The target was a bacterial DUF1844 domain-containing protein.

Target sequence: MNNNELFVTLISSLTSQAWIQLGKIKNPINDTIEKNLEAASISIDMLTMIQDKTKNNLEEYESKLLDQSLSDLKMNFVFEKNKKDVVKEEEKPEEKKKDSKKKESKKK

Starting nanobody, numbered sequentially along the chain: QLQLVESGGGLVQAGGSMRLSCAASRNVFNLAVGWHRQAPGKQRELVAKIWLGQTAYADSVKGRFTISRDNTKNTVYLQMNSLKVEDTAVYYCAARDIMIGRDYWGQGTQVTVSS

All structures and changes in binding described here were predicted by computation, and none was measured.

## Mutant 1: G101A

The CDR3 edit G101A scored level with the starting design, which remained the reference, meaning the best design so far. Neither glycine nor alanine made a lasting contact with the target here. Alanine adds a methyl group and restricts the backbone, and the loop apparently accepted both without benefit.

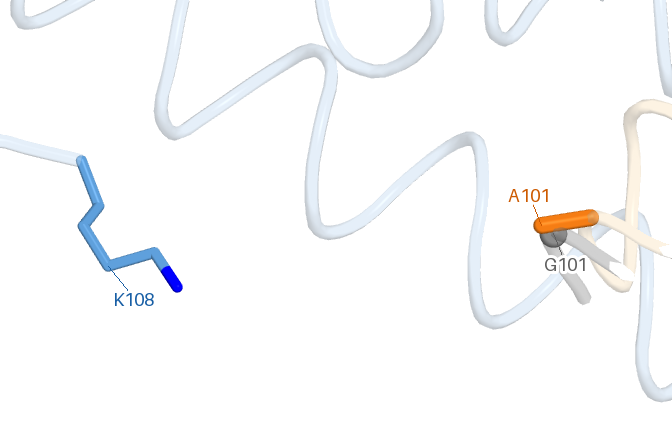
G101A near target K108, with the binder's old residue in gray, its new side chain in orange and the target in blue. The close-ups each come from a single predicted structure, whose polar contacts are dashed; a bond that most other predictions lack is treated as absent in the text.

## Mutant 2: I98V

I98V, also in CDR3, was disfavored by the calculation and was dropped. Isoleucine rested against target I25 and P28, nonpolar residues in a loop, and valine reached the same partners. Since valine is one carbon smaller, it may have filled the space less snugly, although the contacts alone did not explain the decline.

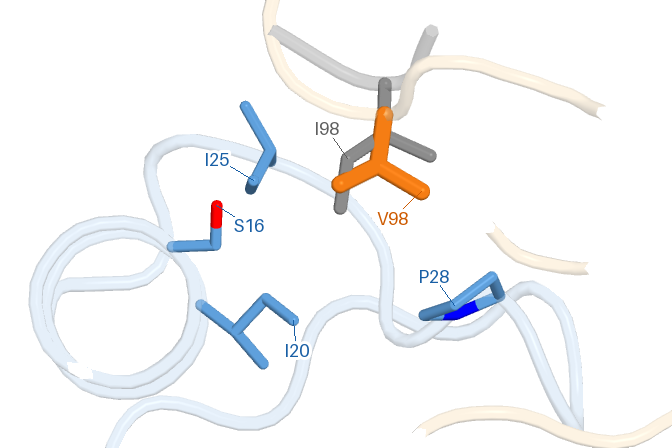
Binder edit I98V beside target S16, I20, I25 and P28.

## Mutant 3: A32R and I100N

Together, A32R in CDR1 and I100N in CDR3 scored below the reference, and neither was kept. Arginine lay against target P28 as alanine had, while binder position 100 had no stable partner before or after. A long, charged side chain may have been a poor match for the proline ring, or asparagine may have altered CDR3. This mutant could not separate the two effects.

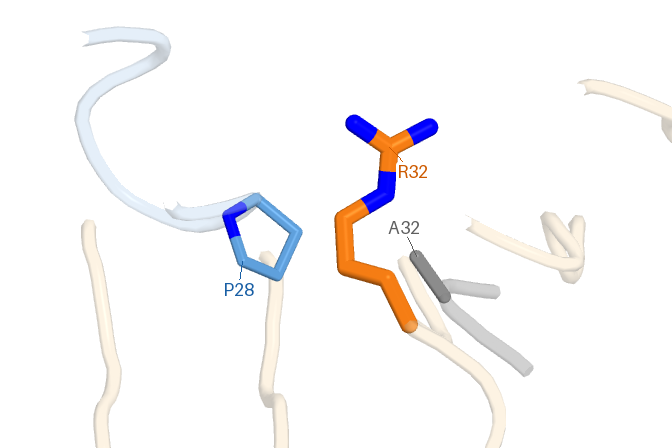
Binder edit A32R next to target P28.

## Mutant 4: N27I and M99Y

The calculation disfavored N27I in CDR1 paired with M99Y in CDR3, so the reference stood. At binder position 27, isoleucine kept the contact with target M1 and extended it to E5 and T9. At position 99, methionine had touched target S16 and W19, whereas tyrosine met only W19. The rigid ring may have followed the target helix less well than a flexible chain, but the loss of the polar amide at position 27 could also have contributed.

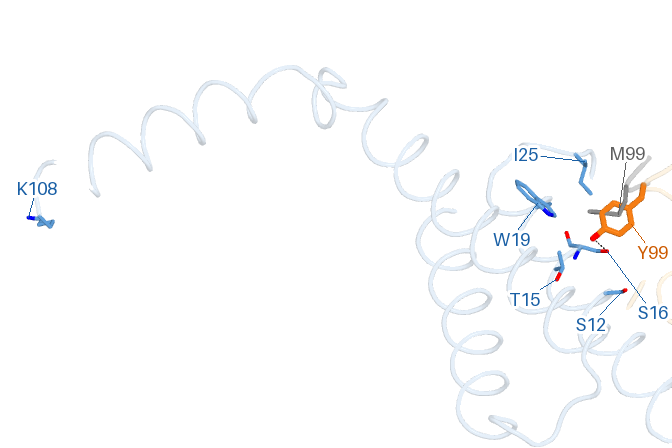
Binder edit M99Y among target residues including S12, T15, S16 and W19.

## Mutant 5: Q54V

Q54V in CDR2 scored below the reference and was set aside. Both glutamine and valine leaned on target I29. Valine might have seemed the natural partner for an isoleucine, but it is shorter than glutamine and its side chain cannot form hydrogen bonds. The contact itself did not change, so lost reach or polarity was only a possible explanation.

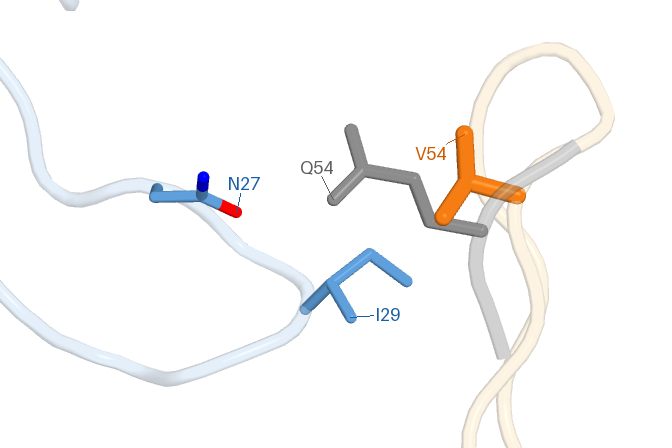
Binder edit Q54V with target N27 and I29.

## Mutant 6: I98W

With I98W, the design fell far below the reference, and the edit was discarded. Isoleucine had fitted against target I25 and P28, but the tryptophan mutant could not be placed reliably on the target. Its contacts were therefore unknown. A plausible inference was that the double ring needed more room than this site offered.

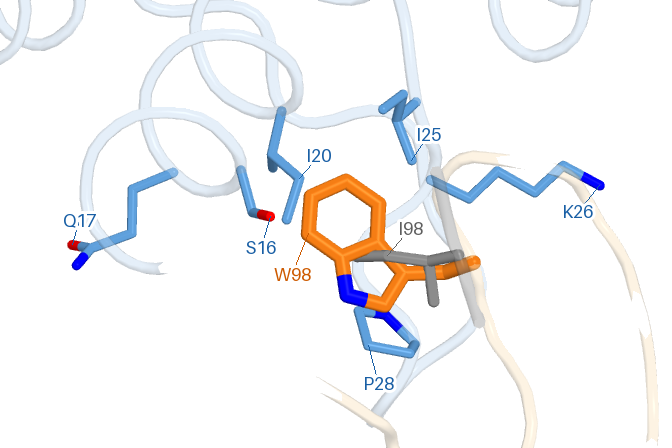
Binder edit I98W laid onto the reference pose, near target residues including S16, I20, I25 and P28.

## Mutant 7: I100G

I100G was disfavored and was not carried forward. Neither residue engaged the target consistently, so direct contacts offered no explanation. Isoleucine limits backbone motion and glycine frees it, which suggested that binder I100 helped shape CDR3 for its neighbors at 98 and 99. The earlier mutant containing I100N was compatible with that idea.

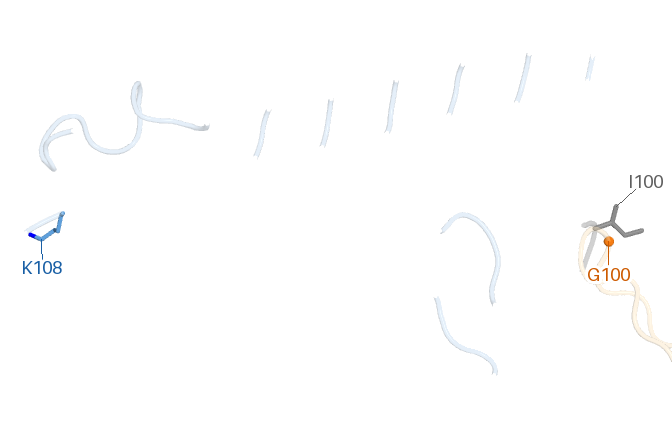
Binder edit I100G shown with target K108.

## Mutant 8: L31D

L31D in CDR1 was favored by the calculation, and this mutant became the reference. Neither leucine nor aspartate held a persistent contact with the target, leaving the gain without a direct explanation. Aspartate may have suited a position exposed to water, or shifted how CDR1 presented nearby residues.

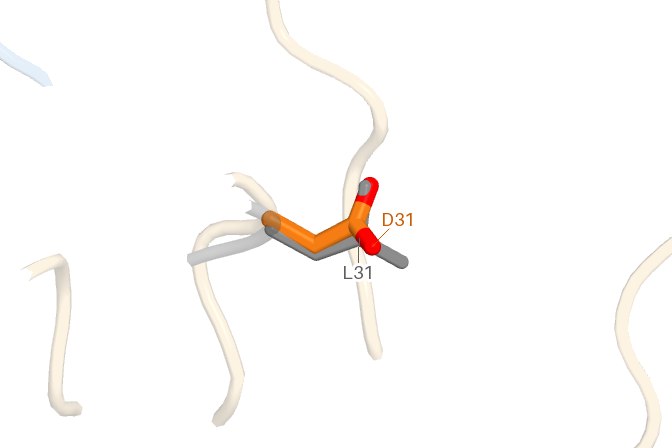
Binder edit L31D, with no target residue close enough to be drawn.

## Mutant 9: A56F and M99L

A56F in CDR2 and M99L in CDR3 jointly scored above the reference, and both were carried forward with L31D. Phenylalanine at 56 only grazed target I29, as alanine had. The visible change was in CDR3: methionine had lain against target S16, W19 and I25 in the reference, whereas leucine settled on S12, T15 and S16. Binder I98 also gained a contact with target S16.

Those serines and the threonine lie within about a turn of helix, and their small side chains may have let a compact, branched leucine sit close. This made M99L the likelier contributor, though neither edit was tested alone.

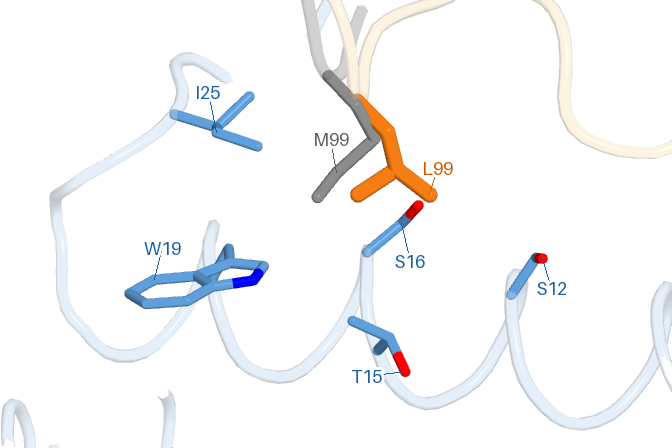
Binder edit M99L alongside target S12, T15, S16, W19 and I25.

## Mutant 10: N30Q

The CDR1 edit N30Q was strongly disfavored, and asparagine stayed. In the reference, binder N30 formed a hydrogen bond to the backbone of target T9 and nestled against S12 and S13. With glutamine, no dependable arrangement of the complex emerged. Glutamine carries the same amide one carbon farther out, and because hydrogen bonds are sensitive to distance and angle, that extra length may have spoiled a close fit to the helix.

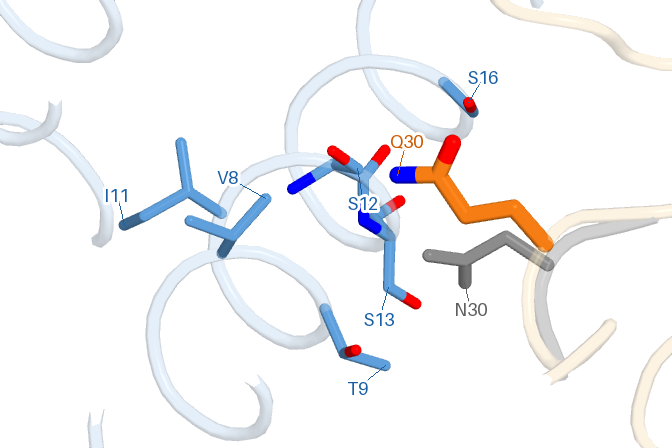
Binder edit N30Q laid onto the reference pose, near target residues including T9, S12 and S13.

## Mutant 11: I50L

I50L in CDR2 made no appreciable difference to the calculation, and the reference kept isoleucine. Both side chains merely brushed target I29. They have the same size and differ in where they branch, a distinction that probably mattered little at so light a contact.

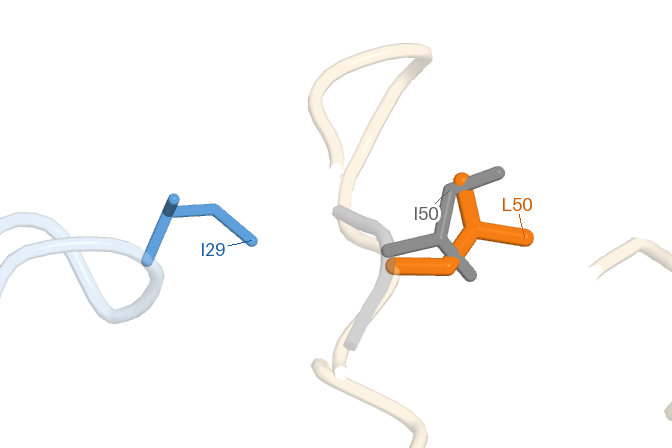
Binder edit I50L near target I29.

## Mutant 12: L52K

The calculation favored L52K in CDR2, which joined L31D, A56F and M99L in the new reference. Leucine had hardly reached target S13, whereas lysine formed a hydrogen bond with it. A long, flexible side chain ending in an amino group can donate a hydrogen bond to serine, as a leucine side chain cannot. That new polar contact was a likely source of the predicted gain.

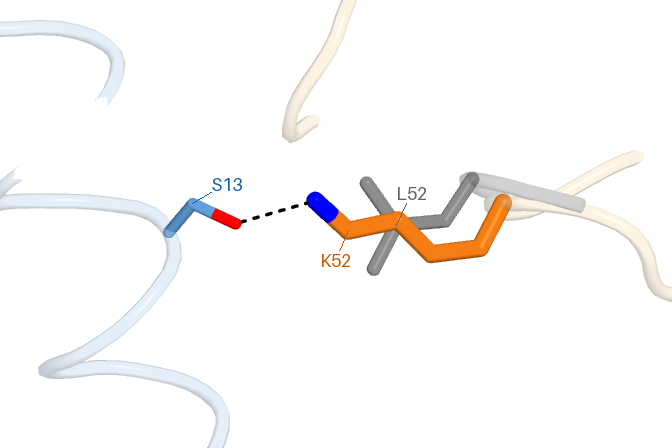
Binder edit L52K beside target S13.

## Mutant 13: I98V

Made on the updated reference, I98V scored about the same and was not adopted. Isoleucine now touched target S16, I25 and P28, while valine retained only P28. The contacts did not explain why this was tolerated when the same edit had been disfavored in the starting design. The intervening edits may have made the interface less dependent on position 98, illustrating how an edit's effect can vary with its background.

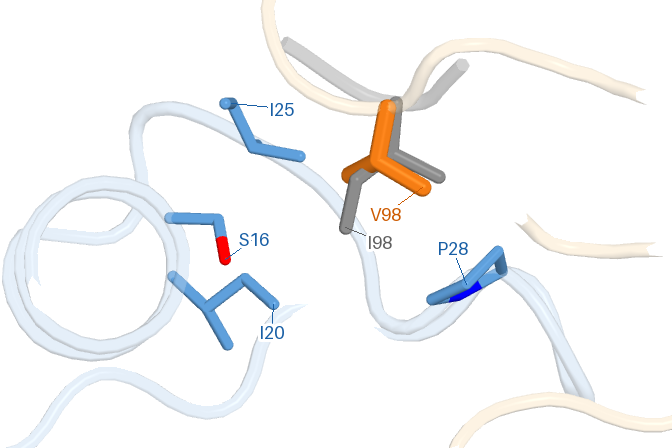
Binder edit I98V in the updated design, with target S16, I20, I25 and P28.

## Mutant 14: I98H

I98H scored far below the reference and was rejected. Histidine gave up the close fit of isoleucine against target S16, I25 and P28, and only skimmed S12 and S16. The disturbance spread to binder L99, which lost its contacts with target S12 and S16. A flat, polar ring probably suited the nonpolar loop residues poorly and displaced its CDR3 neighbor as well.

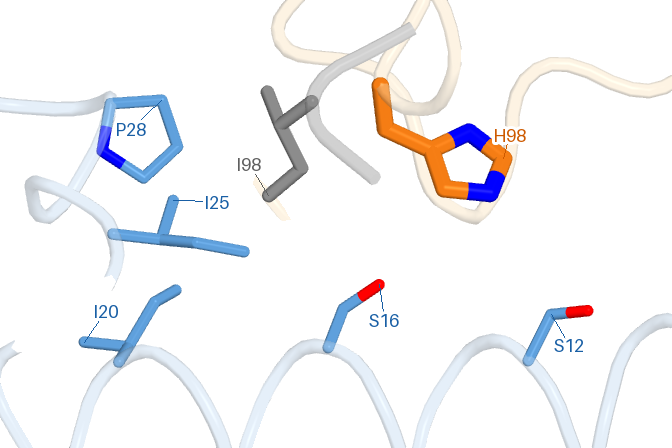
Binder edit I98H among target S12, S16, I20, I25 and P28.

## Mutant 15: T55F

The calculation was indifferent to T55F in CDR2, so threonine remained. Threonine made only glancing contact with target I29, and the much larger phenylalanine did no more. Extra nonpolar surface generally helps when it is buried against a partner, and this ring apparently found little to cover.

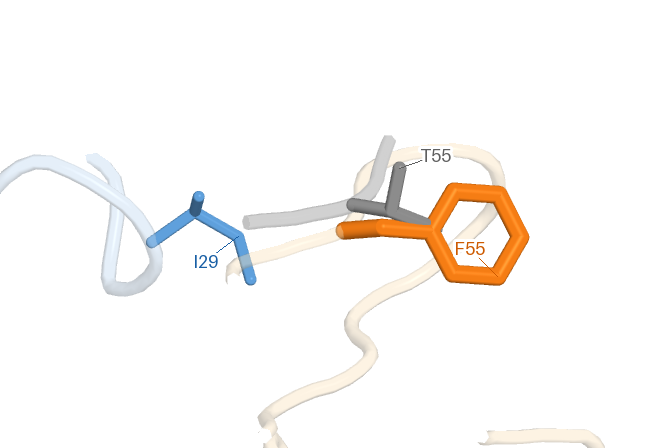
Binder edit T55F with target I29.

## Mutant 16: K52N and I98W

Combining K52N with I98W put the design far below the reference, and both edits were dropped. Binder K52 had formed a hydrogen bond with target S13, and I98 had sat against target S16, I25 and P28. The mutant's position on the target was too uncertain to assign contacts. I98W alone had behaved similarly in the starting design, making its bulk a reasonable suspect, while the effect of the shorter asparagine at 52 remained unresolved.

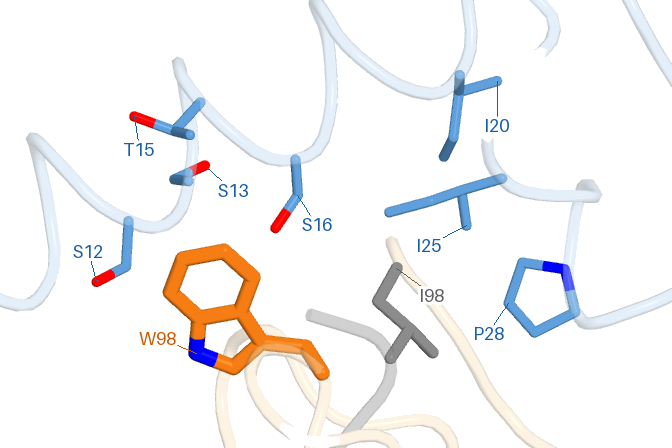
Binder edit I98W laid onto the reference pose, with target residues including S12, S16, I25 and P28.

## Mutant 17: W51V

W51V in CDR2 was heavily disfavored, and tryptophan was retained. Its broad ring had spanned target I20 in the helix and P28 and I29 in the loop. With valine, the prediction yielded no trustworthy complex. Valine is also hydrophobic, but it was probably too small to bridge this patch.

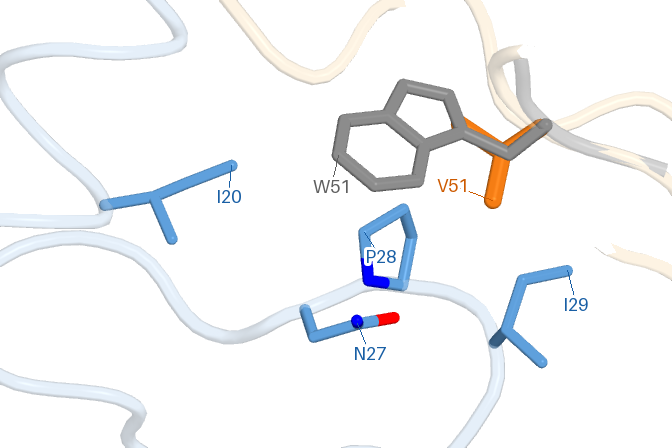
Binder edit W51V laid onto the reference pose, with target I20, N27, P28 and I29.

## Mutant 18: L99Y

L99Y scored far below the reference, which kept leucine. Leucine had covered target S12, T15 and S16, whereas tyrosine kept T15, picked up W19 and lost both serines. Tyrosine had also lacked the S16 contact in mutant 4. Both results suggested that meeting target W19 with an aromatic ring was no substitute for sitting close to the small helix residues.

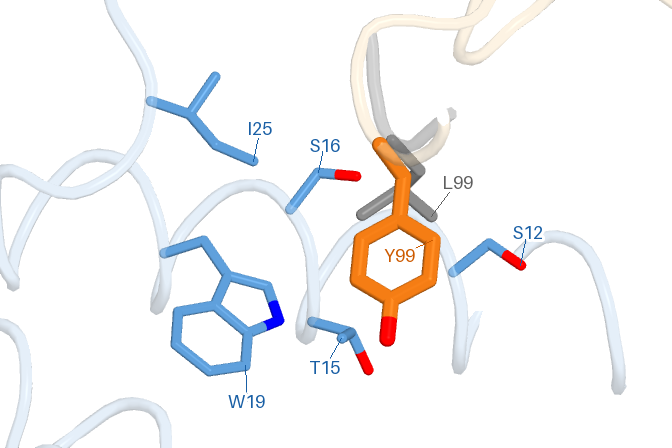
Binder edit L99Y beside target S12, T15, S16, W19 and I25.

## The resulting design and the target's preferences

The best design overall was mutant 12, carrying L31D, L52K, A56F and M99L. It scored far above the starting nanobody, and its interface was predicted with confidence.

Final sequence: QLQLVESGGGLVQAGGSMRLSCAASRNVFNDAVGWHRQAPGKQRELVAKIWKGQTFYADSVKGRFTISRDNTKNTVYLQMNSLKVEDTAVYYCAARDILIGRDYWGQGTQVTVSS

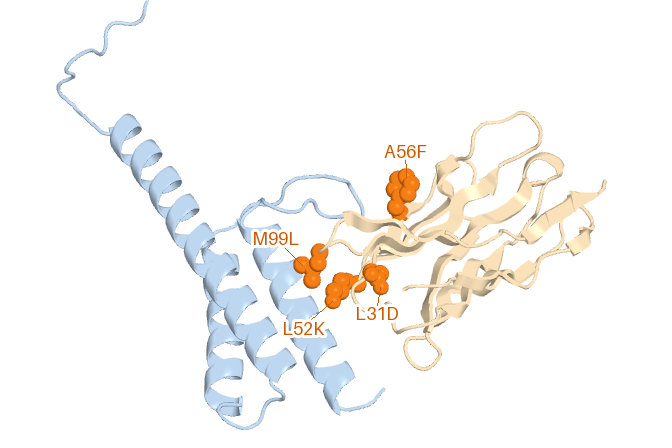
The whole final complex, with the target in pale blue, the binder in pale orange and the side chains that differ from the start as orange spheres.

The predictions favored well-sized hydrophobic side chains against the patch formed by target I20, I25, P28 and I29. Binder position 51 did much better with a broad tryptophan than with valine. Position 98 suited a branched aliphatic residue, with isoleucine the safer choice and valine tolerated only in the later background. Nearby, glutamine was preferred to valine at binder position 54, where it touched target I29 and, in the final model, formed a hydrogen bond with target N27. Binder A32 lay against target P28 and binder K49 bonded to that proline's backbone, though neither role was tested in isolation.

Along the target helix, the predictions favored polar groups of suitable length and compact packing: binder N30 at the backbone of target T9, binder K52 at target S13, and binder L99, introduced together with F56, against target S12, T15 and S16. Binder N27 and F29 also met target T9, but their individual importance was not established. Without steady contacts of their own, aspartate at binder position 31 and isoleucine at 100 were still preferred.

The calculation argued most strongly against tryptophan or histidine at binder position 98, tyrosine at 99, lengthening N30 and shrinking W51. It also disfavored glycine at 100, and found nothing to gain from the edits tried at the peripheral positions 50, 55 and 101.